Biochemist: The target is thioredoxin domain 2 from Prochlorococcus: MKRLLITLLAFLTFPNVYSSHLNNQRKFIVTSESTKESIELAKYLKNNGVVKYSAYWCPNCLNQSELFGKQAYSELNVVECARDSLDSQTQLCIDKKIKGFPTWEINGRLILGVLSLKELSKLTGFKN

The starting minibinder is: GYTYEVQELADGQYSVSSQNIASILIPKKLAKKFLKDMKKAGNDPKKIAKVNKKYEKPFEKELEKYREQ

The two are predicted to dock like this:
Amino acid sequence: MKRLLITLLAFLTFPNVYSSHLNNQRKFIVTSESTKESIELAKYLKNNGVVKYSAYWCPNCLNQSELFGKQAYSELNVVECARDSLDSQTQLCIDKKIKGFPTWEINGRLILGVLSLKELSKLTGFKN
Amino acid sequence: GYTYEVQELADGQYSVSSQNIASILIPKKLAKKFLKDMKKAGNDPKKIAKVNKKYEKPFEKELEKYREQ
Repeated sequence: MKRLLITLLAFLTFPNVYSSHLNNQRKFIVTSESTKESIELAKYLKNNGVVKYSAYWCPNCLNQSELFGKQAYSELNVVECARDSLDSQTQLCIDKKIKGFPTWEINGRLILGVLSLKELSKLTGFKN
Repeated sequence: GYTYEVQELADGQYSVSSQNIASILIPKKLAKKFLKDMKKAGNDPKKIAKVNKKYEKPFEKELEKYREQ
């Protein structure tokens, strides 16, 4: 049963198949480098109570994190929602009714989807 | 059109991802139907595109359930 998922069509034509960055610790690994500005934005977002609801199995969550890069991403307030992750806060995600990923909480509003750094800056008032 | 990736998760749930947009959990029956149709399509780009198009409405309905909150 575990072997069925590997054979399907996602391998052959998609440049984003590098979801192989998943590891045995049920975490994805961010590989891109951050800019000074992306780090400043990430700190600003955290300081202003912004939350990213995320799941380690979620390719779009990885894509979102790669826009920040590894240094900036480490500054974010990220909630892991996958129920089989050791660091998960699954009950918080259930209570917030999070069923799609990534989901951003900004000023009490939930926004589903990958957001560019420019979009996040505009939504939060970060100087850009 | 969208290109979808459906995966069986380690905990037995199923997800669908639309590239660089969003990933959502979906019912097992819907996920398995998509995977079966994609298996039939094989490596034929025209058949793959037809399967992706067939599932636009079902996957959009699942997305709208989430947006209703």

What does the site look like?

Structural biologist: Binder residues I21 to L25 form a strand whose backbone hydrogen-bonds to that of target K99, F101 and V114. Binder L9, S15 and L25 gather around target W57, while target N60 hydrogen-bonds to the strand and the turn before it. All structures and effects here come from computed predictions of the interface, not from measurements.

Biochemist: The first round is L9->H + L25->M. Both leucines rest against target W57. Would the variant bind any differently from the start?

Structural biologist: Yes, more weakly, the prediction says, so the start remains the running best. Both replacements still meet W57, and M25 keeps the backbone bond to target K99, but binder D11 and Q13 lose contacts with target R83. Leucine may fit around the indole better, though either substitution could be responsible.

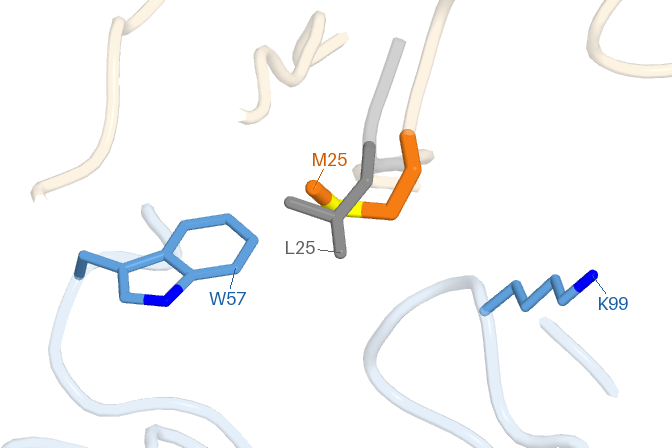
L25->M is shown with the old side chain gray, the new one orange, and target W57 and K99 blue. Here and below, any dashes link polar atoms that lie close in one sampled model; the discussion ignores those that don't recur across predictions.

Biochemist: Binder Q19 grazes target N60, and N20 hydrogen-bonds to target N60 and N63. How does Q19->P + N20->G affect the thermodynamic favourability of binding?

Structural biologist: It is predicted to be about the same, and the pair is not kept. The pose shifts, with G20 retaining the backbone bond to N60 but losing N63. That bond may be dispensable, or the altered turn may compensate.

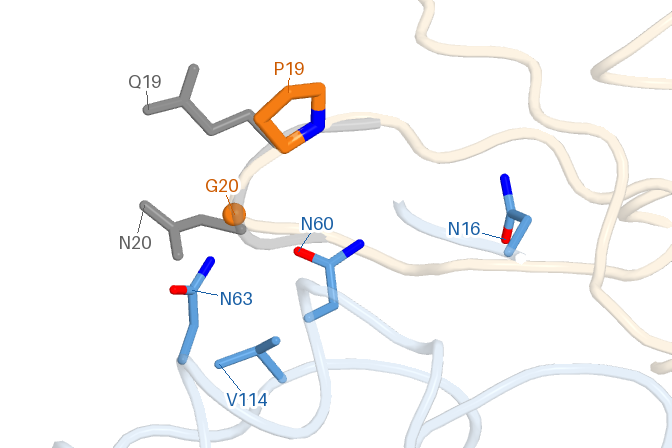
Q19->P + N20->G is shown near target N60, N63 and V114.

Biochemist: Binder I21 bonds through its backbone to target N60 and V114, while G42 brushes target L9. Tell me plainly whether I21->M + G42->S helps or harms.

Structural biologist: It harms predicted binding greatly. The binder shifts, M21 loses the V114 bond, and binder N20 loses its hydrogen bonds to the target. S42 makes no lasting contact. Beta-branched isoleucine may help hold the strand in register, although replacing a loop glycine could also matter.

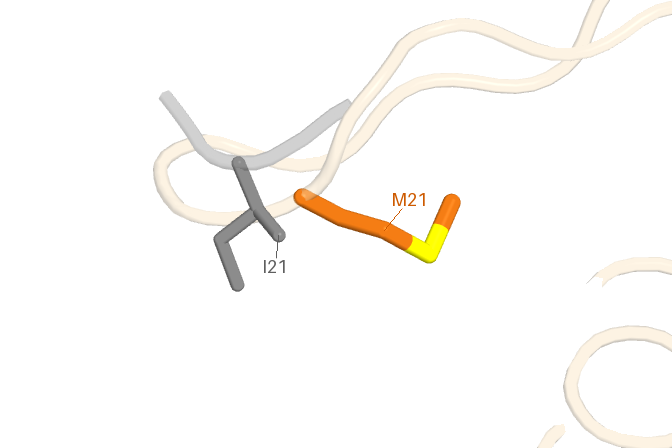
I21->M is shown with no target residue close enough to draw.

Biochemist: Binder A22 sits against target L112, its backbone bonded to target N60. Claim: A22->T and the running best bind about equally. True or false?

Structural biologist: False; the variant is predicted to bind worse. Threonine keeps both interactions, so the contacts don't explain it. Perhaps a branched, polar group fits less comfortably than a methyl beside that leucine.

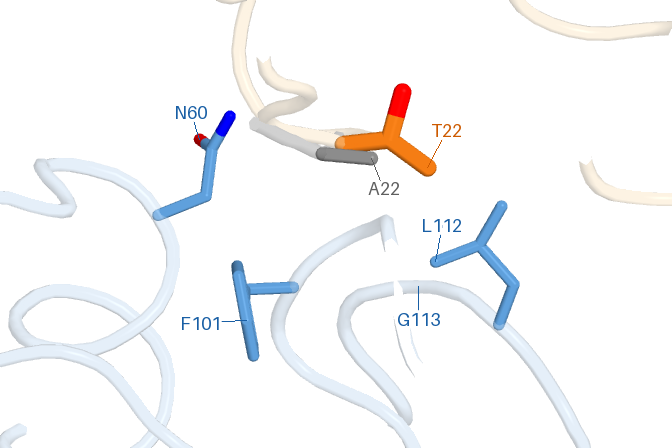
A22->T is shown among target N60, F101, L112 and G113.

Biochemist: E5->L + A22->K changes that alanine again, plus a glutamate that skims target P59. Could it weaken the interaction?

Structural biologist: Yes, weakening is expected. The binder adopts a different pose, with L5 against target Y44, N48 and T124, and K22 without a steady partner. Together with the threonine result, this suggests position 22 prefers something small, though the new leucine may also draw the binder away.

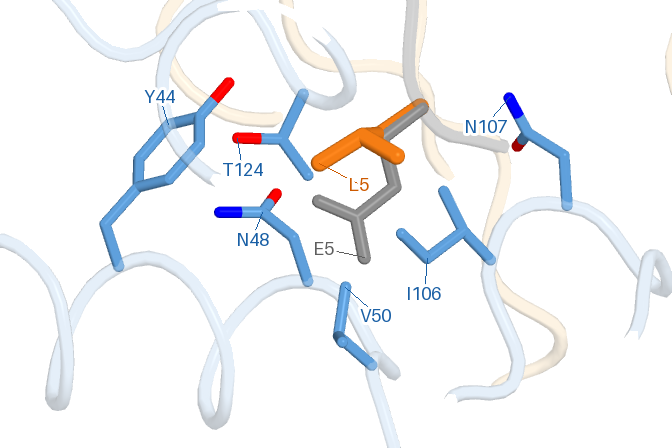
E5->L is shown near target Y44, N48 and T124, with the old binder laid onto the new pose.

Biochemist: Binder V16 has no stable target contact. Before I put V16->S on the order sheet, does it hurt binding?

Structural biologist: No, it actually helps in the prediction, and becomes the running best. Serine makes no stable contact either, so any explanation is indirect. It might adjust how the second strand presents its neighbours, S15 and S17.

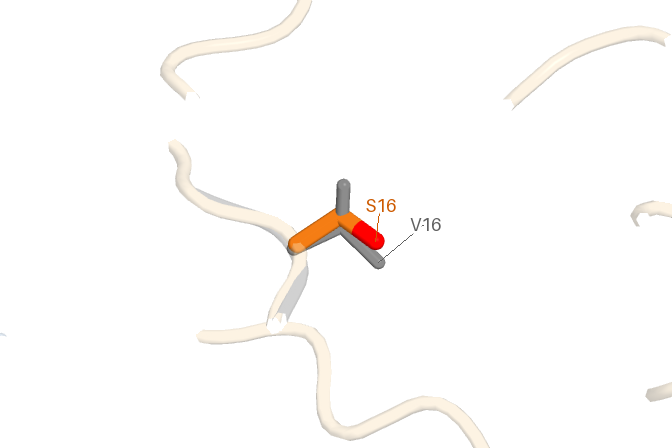
V16->S is shown with no target residue within drawing distance.

Biochemist: Binder S15 lies against target W57, and I24 against target G100. Would S15->V + I24->F bind any differently from the running best?

Structural biologist: Yes, far more weakly, as modelled. V15 still meets W57, but F24 only grazes target K99 and G100, and binder L25 comes off W57. The added bulk probably disturbs the fit around the tryptophan.

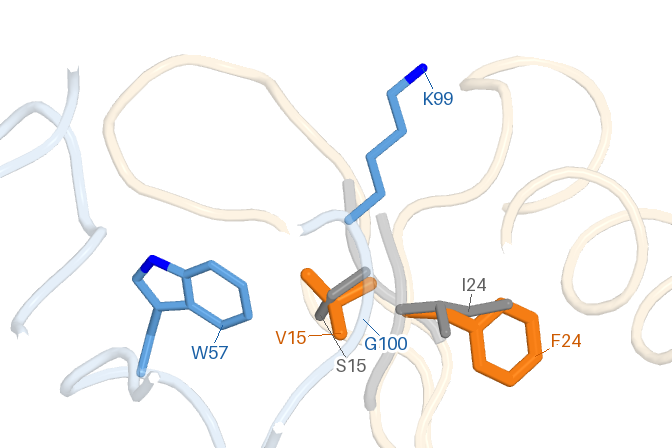
S15->V + I24->F is shown with target W57, K99 and G100.

Biochemist: I24->L + R67->L replaces that same isoleucine and a helix arginine with no steady target contact. What happens to the favourability of binding?

Structural biologist: It goes up in the prediction, and both substitutions carry forward. L24 only brushes target K99 and G100, but L67 settles against target L112, and binder Y66 gains packing with target I98, G100 and L112. A nonpolar helix face plausibly extends the interface, though neither substitution is tested alone.

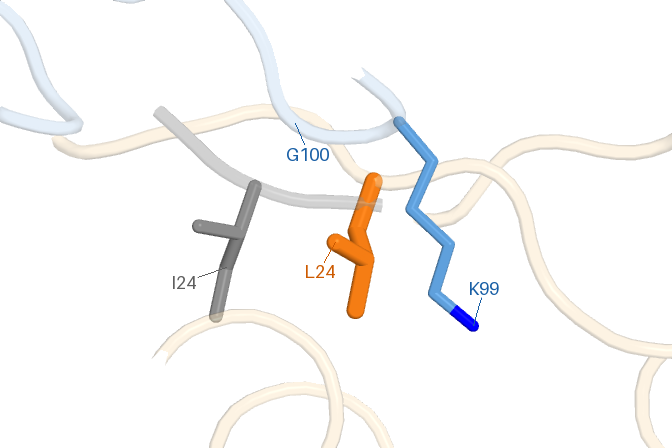
I24->L is shown beside target K99 and G100.

Biochemist: On that helix, L63 just reaches target L112. Plainly, does L63->F help or harm?

Structural biologist: It harms computed binding. The ring does pack against L112, but binder D11 loses its backbone bond to target R83. Extra bulk here may lever a distant part of the interface out of place.

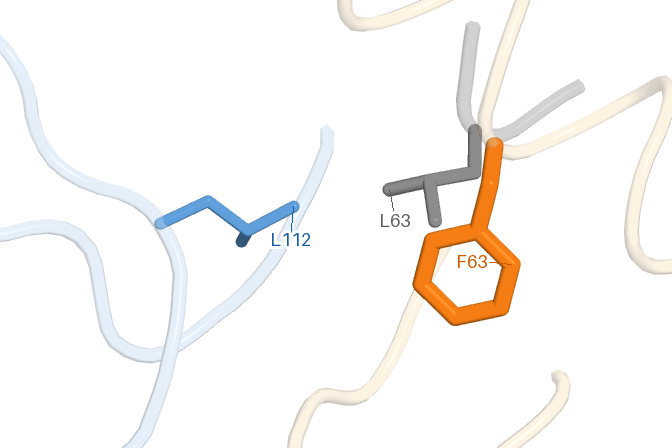
L63->F is shown next to target L112.

Biochemist: Binder S15 contacts target W57, and L24 skims target K99 and G100. True or false: S15->L + L24->Q binds about as well as the running best?

Structural biologist: False; it is predicted to bind far worse. No reliable pose emerges, so I can't describe new contacts. Crowding at 15 would fit the earlier valine result, but both rounds also change position 24.

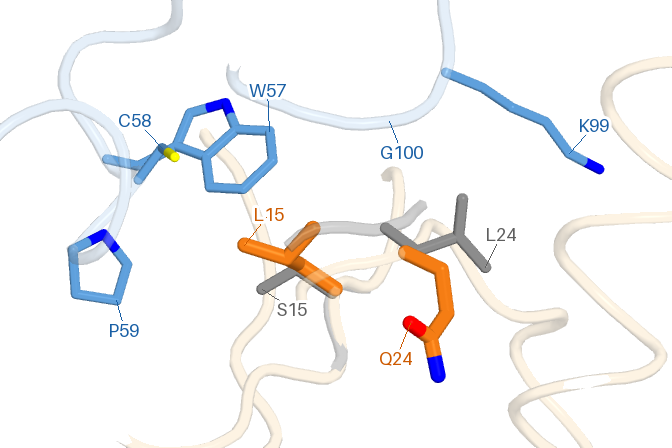
S15->L + L24->Q is laid onto the earlier pose, near target W57, K99 and G100.

Biochemist: Binder S23 hydrogen-bonds to target N60 and pairs backbones with target F101, while L67 covers target L112. Could S23->K + L67->P weaken binding?

Structural biologist: Yes, severe weakening is predicted, and the binder cannot be placed with confidence. Lysine is probably too long for serine's place, and proline could distort the helix end.

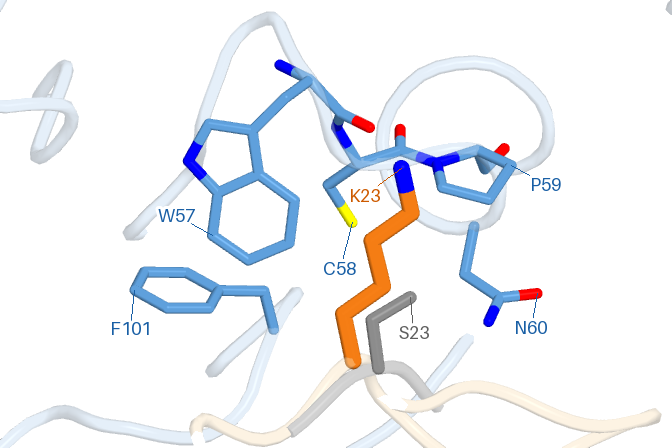
S23->K is laid onto the earlier pose, beside target C58, N60 and F101.

Biochemist: Binder Y2 has no regular target partner, and L9 leans on target W57. Before I order Y2->R + L9->Y, does it hurt?

Structural biologist: Yes, predicted binding suffers badly, leaving no trustworthy pose. Tyrosine may be too large beside W57, although losing Y2 might affect the binder's own fold.

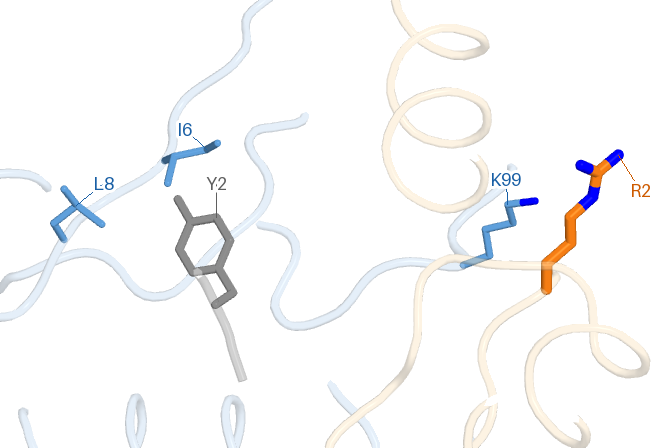
Y2->R is laid onto the earlier pose, near target I6, L8 and K99.

Biochemist: L9->F + L63->Y changes the leucine on target W57 and the one grazing target L112. Would binding differ?

Structural biologist: Yes, it is expected to be much weaker, and the placement is uncertain. Every variant with a ring at 9 or 63 has fared worse, suggesting that leucine's shape suits both, though position 9 never changes alone.

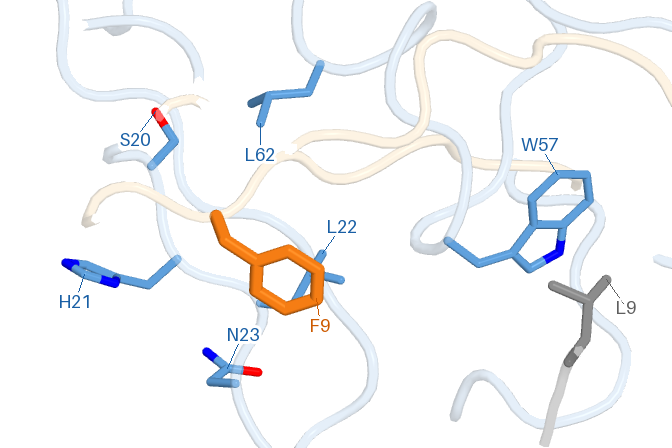
L9->F is laid onto the earlier pose, with target residues including W57 and L62.

Biochemist: Binder S17 rests on target P59, and Q19 lightly touches target N60. How does S17->Q + Q19->R affect the favourability of binding?

Structural biologist: It drops sharply in the prediction. Both contacts persist, but the pose shifts and binder D11 stops packing against target R83. Longer side chains may push the sheet out of position.

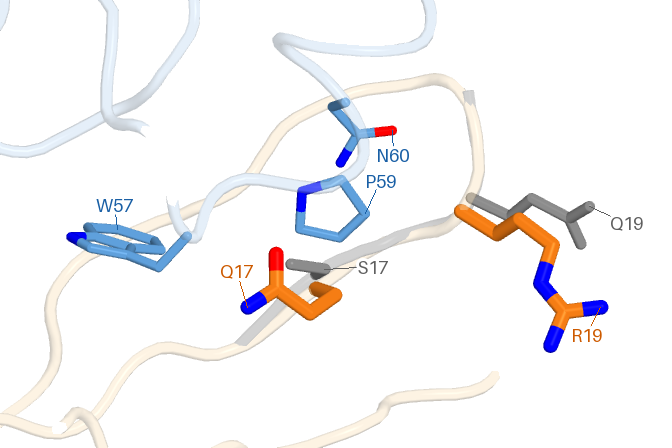
S17->Q + Q19->R is shown with target W57, P59 and N60.

Biochemist: S17->T + N20->Q alters that serine and the asparagine bonded to target N60 and N63. Does it help or harm?

Structural biologist: It harms modelled binding greatly. The binder moves, Q20 loses those bonds, and binder Q7 and D11 lose hydrogen bonds to target W57 and R83, respectively. Asparagine and glycine both adopt turn conformations that glutamine favours less, which could explain why the earlier G20 variant is tolerated. T17, still on target P59, may contribute too.

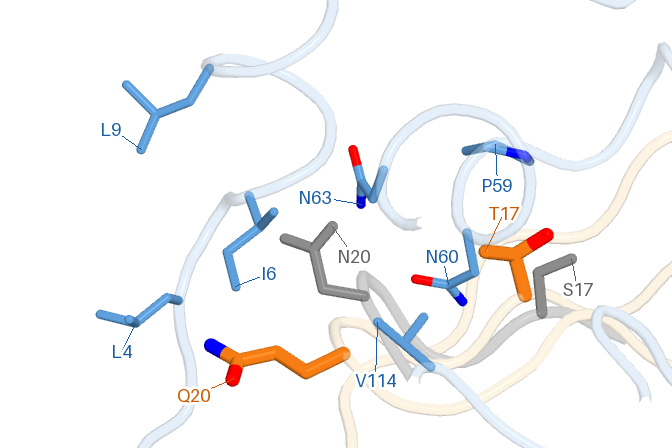
S17->T + N20->Q is shown near target P59, N60 and N63.

Biochemist: Binder I21 and A22 both bond to target N60, and meet target V114 and L112, respectively. Claim: I21->N + A22->P leaves binding about equal. True?

Structural biologist: False; predicted binding is far worse. N21 loses the V114 bond, and P22 stays against L112 but loses its N60 bond. Contacts with target R83 also diminish. Proline lacks a backbone NH and restricts strand geometry, so it probably suits this segment poorly.

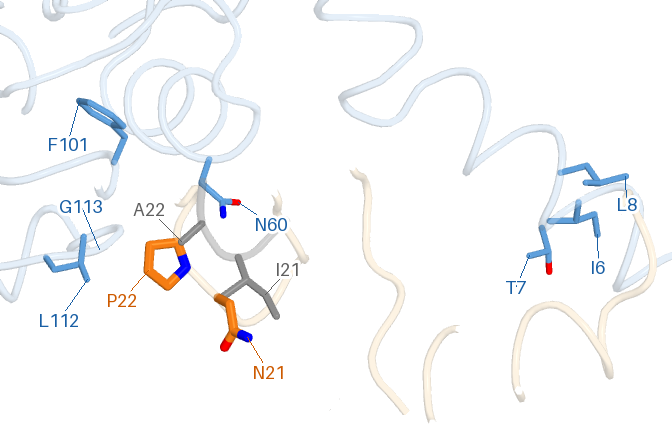
I21->N + A22->P is shown with target N60, F101 and L112.

Biochemist: Binder Q69 packs against target K97 and hydrogen-bonds to its backbone. Could I21->A + Q69->Y, which also trims the isoleucine bonded to target N60 and V114, weaken the interaction?

Structural biologist: Yes, that is the prediction. A21 keeps its backbone bonds, but Y69 lets go of K97, and binder D11 loses contacts with target R83. Losing the glutamine's amide may matter, as may alanine's lower preference for strands.

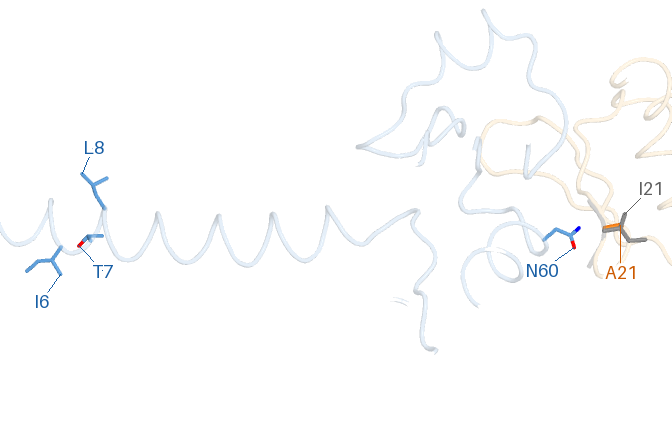
I21->A is shown near target I6, T7, L8 and N60.

Biochemist: Binder A10 grazes target R26, Y56 and D84, while E60 has no steady contact. Before A10->P + E60->M goes on the order sheet, does it hurt?

Structural biologist: No, it improves predicted binding, and both join the running best. P10 only brushes target Y56 and D84, and M60 has no lasting target partner, so contacts don't explain the gain. Proline might stiffen the loop carrying binder D11.

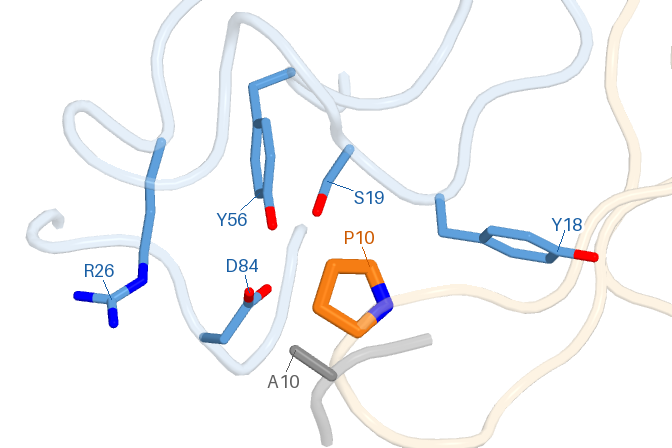
A10->P is shown near target R26, Y56 and D84.

Biochemist: Binder L25 nestles against target W57 and F101 and pairs backbones with target K99. Would L25->P bind any differently?

Structural biologist: Yes, far more weakly by prediction, with no dependable pose. Proline probably disrupts the backbone pairing while also giving up leucine's reach toward the aromatic rings.

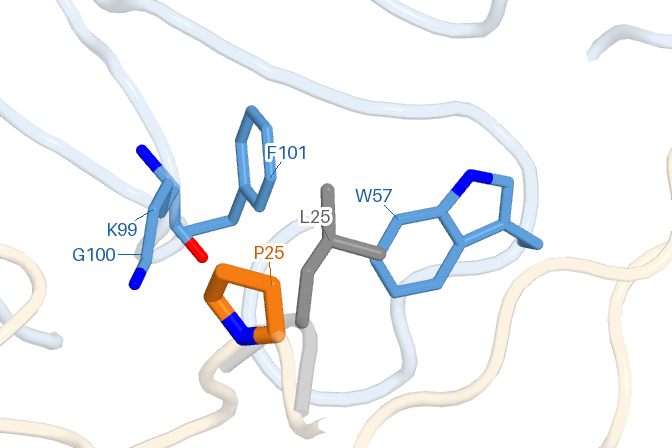
L25->P is laid onto the earlier pose, beside target W57, K99 and F101.

Biochemist: Which design comes out best overall?

Structural biologist: The one carrying A10->P + V16->S + I24->L + E60->M + R67->L, with a confidently modelled interface and far better predicted binding than the start: GYTYEVQELPDGQYSSSSQNIASLLIPKKLAKKFLKDMKKAGNDPKKIAKVNKKYEKPFMKELEKYLEQ

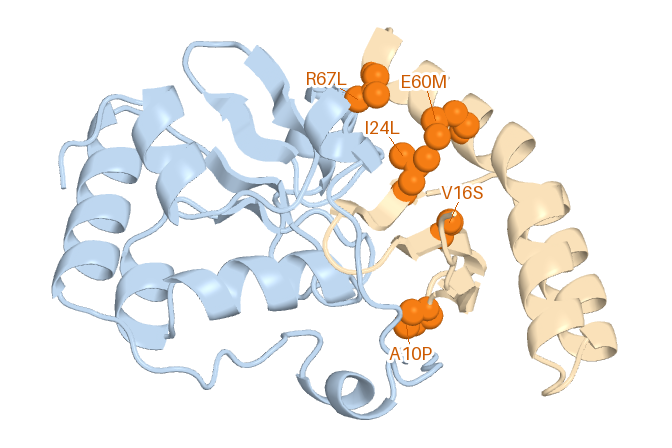
The final complex is shown with the target pale blue, the binder pale orange, and side chains that differ from the start as orange spheres.

Biochemist: So what does this target want from a binder?

Structural biologist: The predictions favour an undistorted strand at binder positions 21 to 25, bonding to target N60, K99, F101 and V114, with isoleucine at 21 and small residues at 22 and 23. Around target W57 and P59, they favour leucines at 9 and 25 and serines at 15 and 17. Binder Y66 and L67 add a hydrophobic face against target L112, while at the edges D11 forms a salt bridge with target R83 and Q69 bonds to target K97.

They disfavour proline at 22 or 25, rings at 9 or 63, and extra bulk at the small positions, although much of that evidence comes from paired substitutions. Positions without steady target contact, such as 16, can still improve predicted binding.